The starting design was an 87-residue minibinder set against a NIPSNAP family protein from Sphingomonadaceae. A loop of the binder ran along one of the target's strands, while its fourth helix lay across that strand and the neighboring helices. All structures and outcomes here were computed, so they are plausible predictions that no experiment has checked.

Target sequence: MIHEFRRYRIKPGMLASYLDAFERLALPSAKRHMRLLAFWTSDIGDLNHVFHLWEFEDHQHRADSYAAMRAEPQYRDEFVPLALPMVEAMHSSILTPTGFSAALPLIAGR

Starting binder sequence: GPDIVKAFLKKFFGIDGENFEVPVESTEVSVDEVLEYLDSYSDEEIDELESFLKELKKDHPDNESLSAVIDHVLLIIIEIRHKRKKQ

The binder's V29 and V31 made backbone hydrogen bonds with the target's M90 and E88. Nearby, binder E28 formed salt bridges with target R7 and R9, and binder D32 with target K11. The fourth helix reached from the target's H59 and I94, past R62 and R70, to P81 and L84. All substitutions below are in the binder.

The first candidate was E64P/E79L/I80K. E64 had rested against the target's H59 and I94, E79 against its L84, and I80 had no lasting contact. The candidate came out ahead in the prediction and became the running best. P64 kept the same partners, and L79 reached target P85 as well as L84. Leucine plausibly suits that nonpolar patch better than glutamate, though no substitution was tested alone.

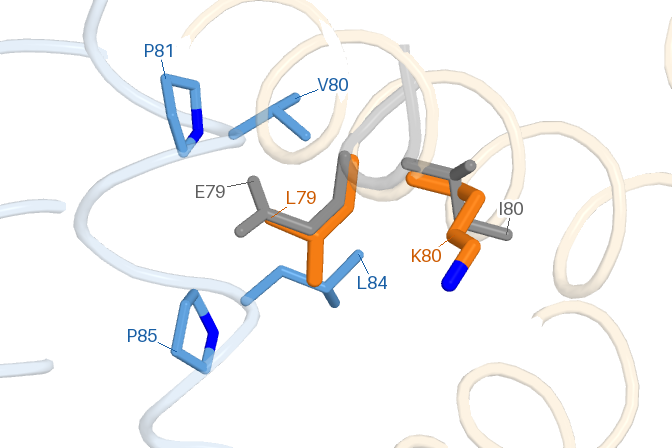
E79L and I80K near target V80, P81, L84 and P85, with old side chains gray, new ones orange and target residues blue. Each close-up shows one of several predicted models, with close polar atoms joined by dashes; only those that persist from model to model count as bonds in the text.

P23K/H72M changed a loop proline with no lasting contact and a histidine that hydrogen-bonded to target Y8 and lay against M90, H91 and S92. The prediction was essentially unchanged, and the running best stood. M72 retained target M90 and H91, suggesting that the hydrogen bond was dispensable.

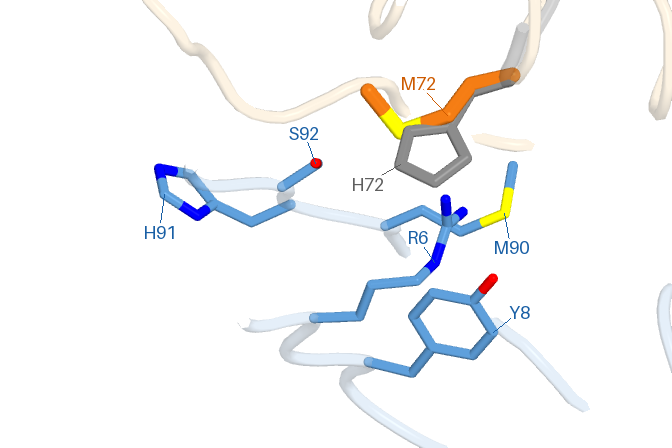
H72M beside target R6, Y8, M90, H91 and S92.

D16G/S26E altered two loop residues, neither in steady contact with the target. It was computed to be unfavorable and was dropped. The new residues made no steady contact either, so the interface does not explain the result.

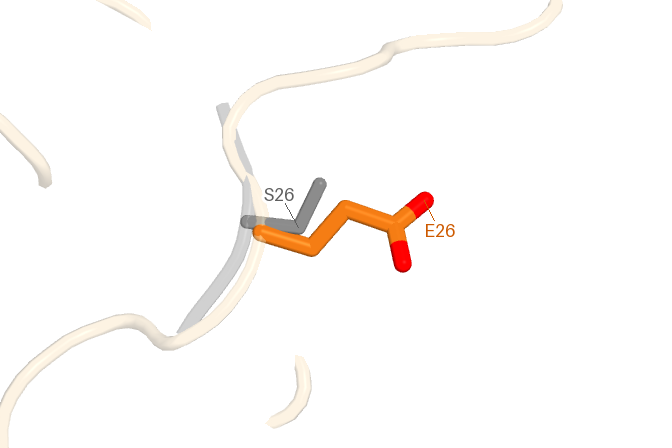
S26E, with no target residue close enough to be drawn.

In V29D/L75G, the valine had paired with the backbone of target M90, and the leucine had leaned on target R70 and Y75. This candidate fell far behind in the prediction and was discarded. The model could no longer place the binder reliably. Aspartate favors extended strands less than valine does, and glycine both removes a side chain and loosens a helix, so either could have been responsible.

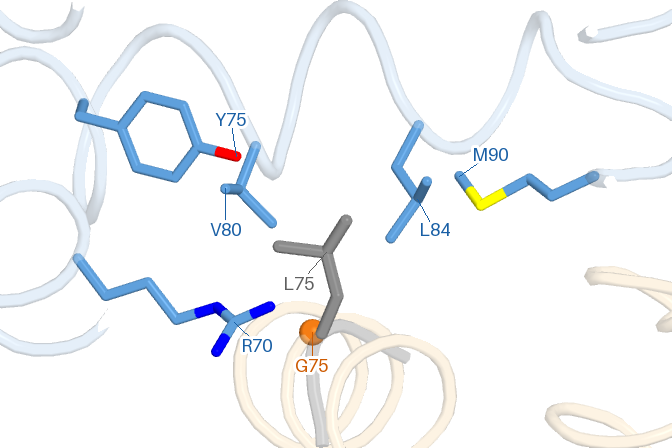
L75G near target R70, Y75, V80, L84 and M90.

L74M/L75V replaced that same leucine and its neighbor, which only grazed target R70. It came out level with the running best and was not kept. M74 settled against target R70, while V75 shifted to target V80 and L84, apparently an even trade of contacts.

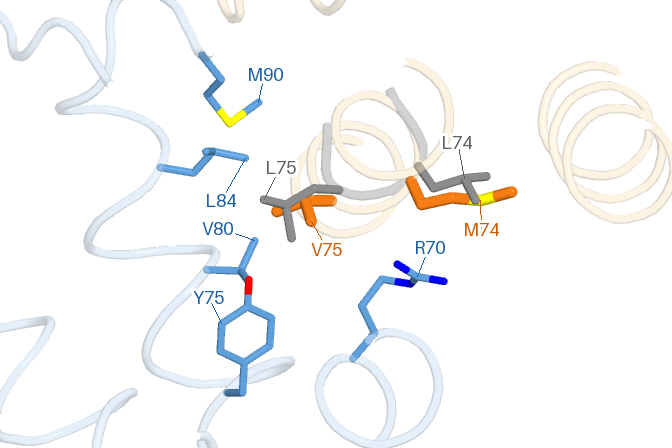
L74M and L75V near target R70, Y75, V80, L84 and M90.

S67T/H72L/H82Y changed residues that hydrogen-bonded to the target's R62, Y8 and R76 backbone, respectively. The computed result was about the same, so the running best stayed. Those bonds disappeared, but T67 met target I94, L72 covered M90, H91 and S92, and Y82 stayed on P81. Nonpolar contact may have made up for them.

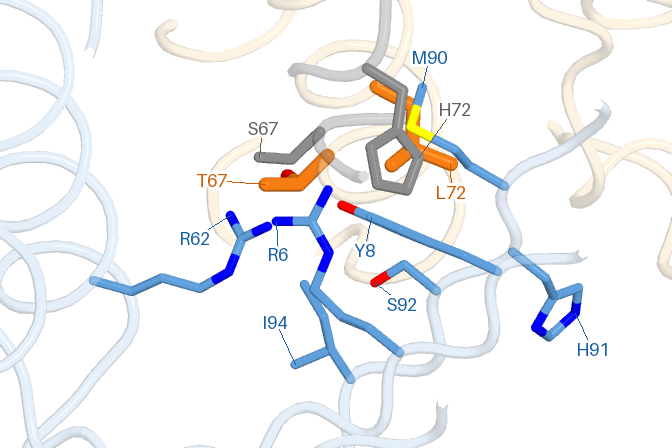
S67T and H72L near target R6, Y8, R62, M90, H91, S92 and I94.

V29I/K54E involved the valine paired with target M90 and a third-helix lysine without a steady partner. The pair was computed to be favorable and was carried forward. I29 preserved the backbone bond, and both E54 and the binder's D71 gained salt bridges to target R70. Replacing a positive charge with a negative one near that arginine is a likely contributor, although the isoleucine may also have helped.

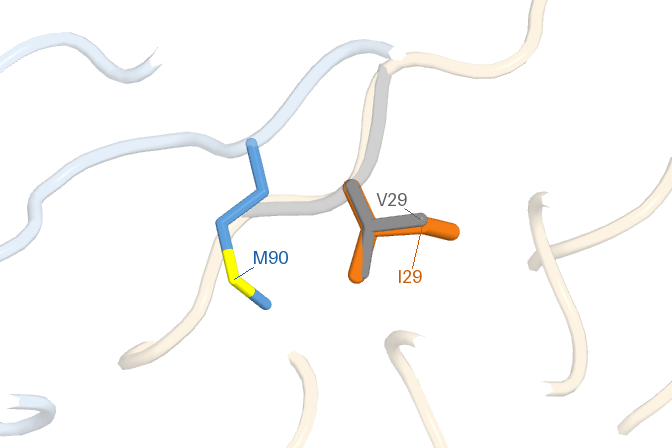
V29I beside target M90.

H72I/L74W/L79A touched several parts of the fourth helix. H72 had contacted the target's Y8, M90, H91 and S92, L74 its R70, and L79 its P81, L84 and P85. The prediction put this candidate far behind, and it was set aside. Although W74 added target R76, I72 kept only M90 and A79 only L84. Thinner coverage of the strand and the nonpolar patch probably mattered.

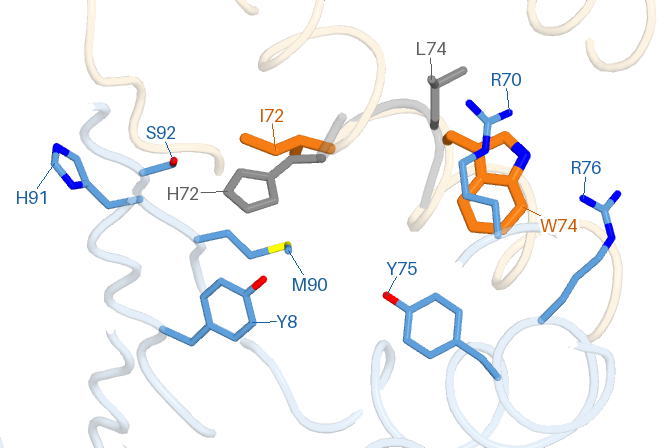
H72I and L74W near target Y8, R70, Y75, R76, M90, H91 and S92.

For P61I/L74R, the proline had been just brushing target H59, and the leucine lay against target R70. The candidate came out behind in the prediction and was not adopted. I61 gained contact with target H59 and Q60, but R74 put a positive charge beside target R70, and repulsion may have outweighed that gain.

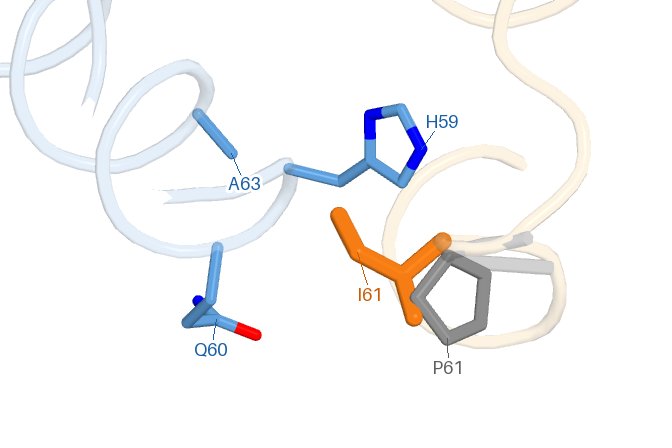
P61I near target H59, Q60 and A63.

S30A/D62M/A68R changed residues with only glancing contacts: S30 with target E88 and A89, D62 with H59, and A68 with E4, R62, S92 and I94. It too was computed to be unfavorable and was dropped. R68 hydrogen-bonded to the backbone of target S92, while the binder's H72 lost target Y8. The long arginine may have disturbed its neighbor, and the added positive charge may have suited this arginine-rich face poorly.

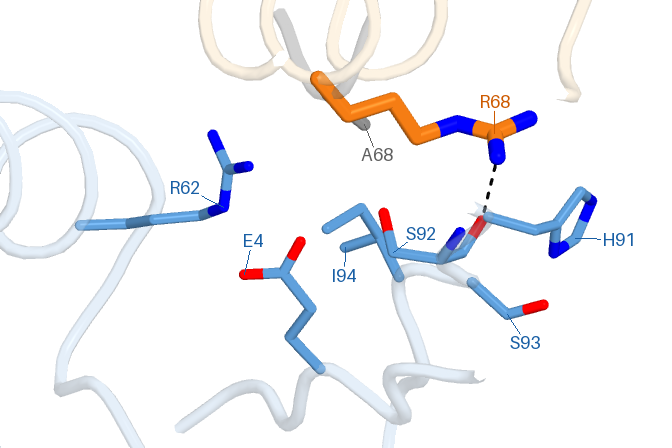
A68R near target E4, R62, H91, S92, S93 and I94.

P61V/L75D replaced the proline near target H59 and the leucine against target R70 and Y75. It came out ahead in the prediction and became the running best. V61 lay against target H59 and Q60. D75 formed a salt bridge with target R70 and a hydrogen bond with target Y75, while the binder's E54 lost its bridge to R70. A carboxylate can complement both the arginine's charge and the tyrosine's hydroxyl, which probably helped, though the valine may share the credit.

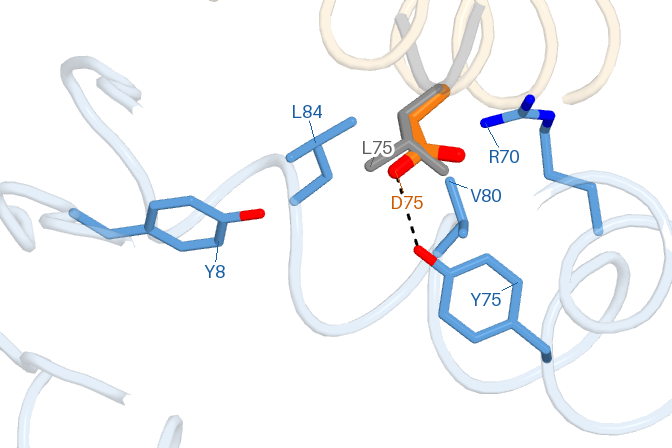
L75D near target Y8, R70, Y75, V80 and L84.

V61T/D71F altered the new valine on target H59 and Q60, along with an aspartate that bridged target R62 and R70 and touched Y66. The computed outcome was unfavorable, leaving the running best in place. T61 made only faint contact, and F71 lay against target R62, A63 and Y66 with no salt bridges. The ring seemed a poor exchange for charge pairing, and the polar threonine may have added to the loss.

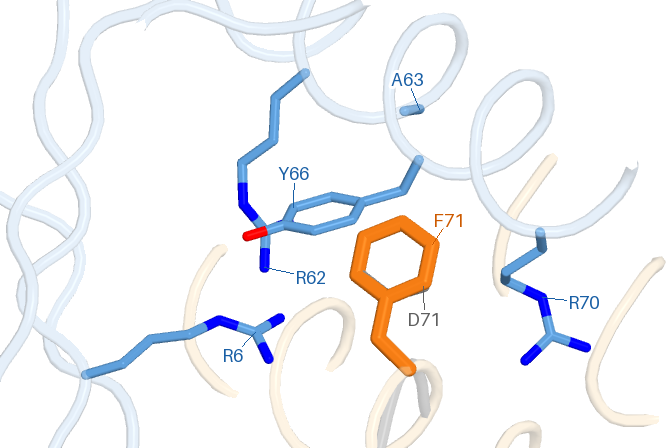
D71F near target R6, R62, A63, Y66 and R70.

In D62V/H82N, the aspartate had skimmed target H59 and the histidine had rested on target P81. This candidate finished behind in the prediction and was not retained. N82 still touched target P81, but V62 had no steady partner, and the binder's V61 came away from target H59 and Q60. A shift in that loop is a possible cause.

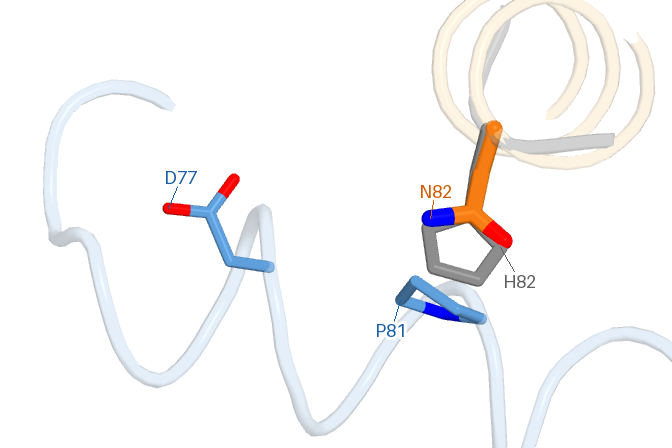
H82N beside target D77 and P81.

E28R/L79W changed the glutamate paired with target R7 and R9 and the leucine on target P81, L84 and P85. It was computed to be strongly unfavorable and was discarded. R28 kept only its contact with target A89, and W79 lost P81. Reversing the charge beside those arginines is the likeliest explanation, though tryptophan may also have fitted poorly.

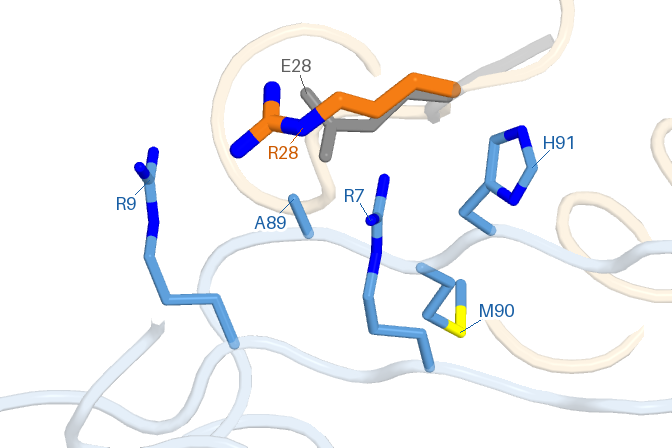
E28R near target R7, R9, A89, M90 and H91.

H72F/D75W replaced a histidine that now hydrogen-bonded to target R6 and S92, and the aspartate engaging target R70 and Y75. The candidate landed far behind in the prediction and was dropped. F72 covered target M90, H91 and S92. W75 spread over target R6, Y66, R70 and Y75 and still hydrogen-bonded to Y75, but the salt bridge was gone. The broader contact apparently could not offset the lost charge or the added bulk.

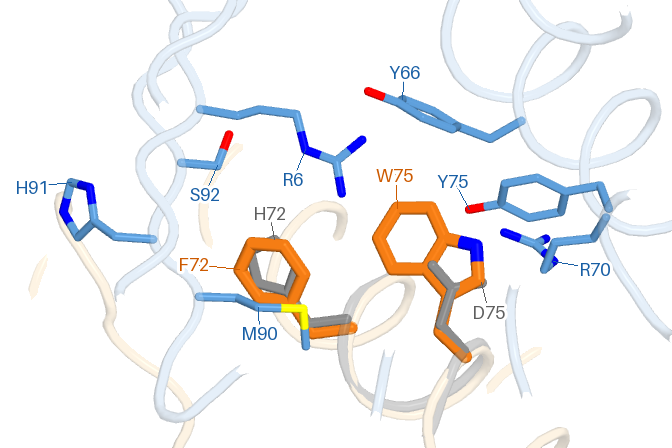
H72F and D75W near target R6, Y66, R70, Y75, M90, H91 and S92.

Before V31D/I78F, V31 had nestled against target L84 and V87 while pairing with the E88 backbone, and I78 had touched target R70, R76 and V80. The pair was computed to be highly unfavorable and was not kept. No dependable binding arrangement emerged. A charge in the valine's nonpolar niche would be costly, and the phenylalanine may have crowded its site.

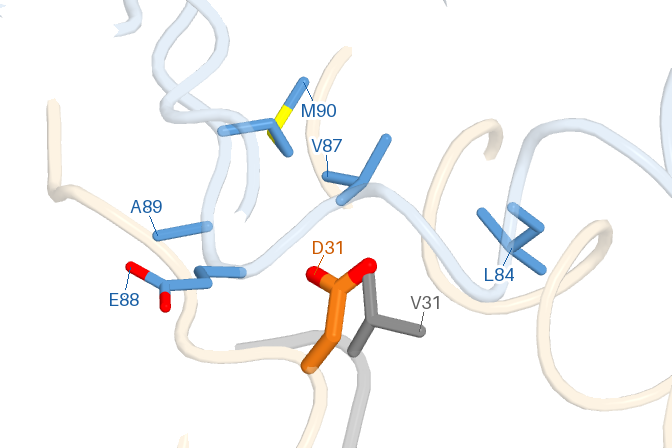
V31D near target L84, V87, E88, A89 and M90.

H72Y/I78D changed the histidine bonded to target R6 and S92 and the isoleucine on target R70, R76 and V80. It trailed in the prediction, and the running best held. Y72 lay over target Y8, M90, H91 and S92 and hydrogen-bonded to the H91 backbone. D78 formed a salt bridge with target R70, but the binder's D71 lost its own. The extra acid may simply have competed for that arginine while giving up the isoleucine's nonpolar contact.

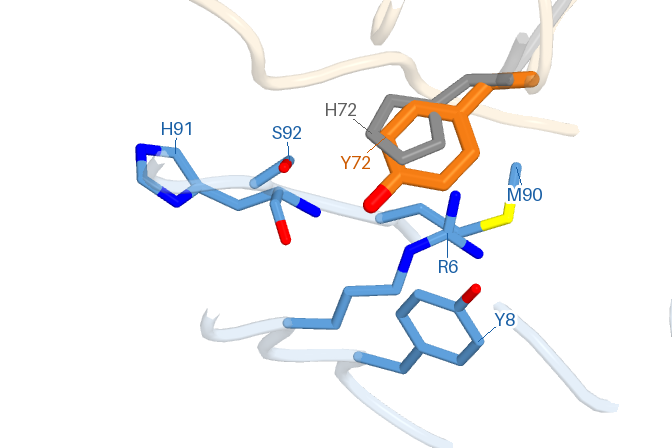
H72Y near target R6, Y8, M90, H91 and S92.

S30V/H72F combined a change to the serine skimming target E88 and A89 with another replacement of the histidine bonded to target R6 and S92. The prediction showed no real difference, and neither substitution was carried forward. V30 remained peripheral, while F72 contacted target R6, Y8, M90, H91 and S92. Phenylalanine thus appeared tolerable here, pointing to D75W as the main problem in the earlier pairing.

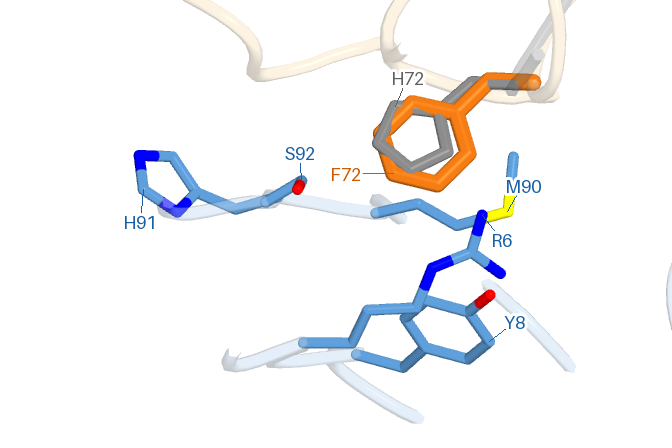
H72F among target R6, Y8, M90, H91 and S92.

V61Q/H72F/L74Y changed the valine on target H59 and Q60, the same histidine, and the leucine on target R70. It came out far behind in the prediction and was set aside. Q61 only grazed target Q60, F72 again covered the strand, and Y74 stayed on R70. Since F72 had been tolerated, suspicion falls on the lost contact at position 61 or the bulk at 74.

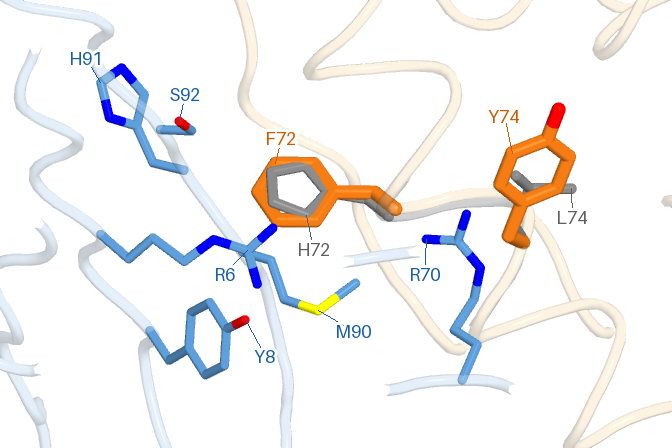
H72F and L74Y near target R6, Y8, R70, M90, H91 and S92.

The best design overall carried V29I/K54E/P61V/E64P/L75D/E79L/I80K. It came out far ahead of the start in the prediction, with a confidently modelled interface.

Final binder sequence: GPDIVKAFLKKFFGIDGENFEVPVESTEISVDEVLEYLDSYSDEEIDELESFLEELKKDHVDNPSLSAVIDHVLDIIILKRHKRKKQ

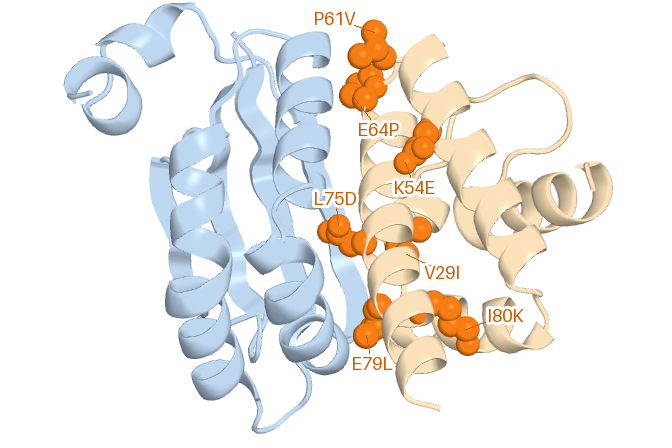
The final complex, with the target pale blue, the binder pale orange and side chains that differ from the start as orange spheres.

For this target, the predictions favor acids facing its arginines: binder E28 for target R7 and R9, D71 for R62 and R70, and D75 for R70 and the Y75 hydroxyl. Binder D32 also remained paired with target K11. They favor branched nonpolar residues at binder positions 29 and 31, whose backbones pair with target M90 and E88. Moderately sized nonpolar side chains suit the rest: V61 and P64 near target H59, L74 and I78 around target R70, and L79 on the target's P81, L84 and P85. Position 72 accepted histidine, methionine, leucine or phenylalanine over the M90 strand.

Because substitutions were always tested in groups, the cautions are inferences. The predictions argue against added positive charge near the target's arginines, aspartate at binder positions 29, 31 or 78, polar replacements for V61, glycine at 75, alanine at 79, and large aromatic rings at 71, 74, 75, 78 or 79.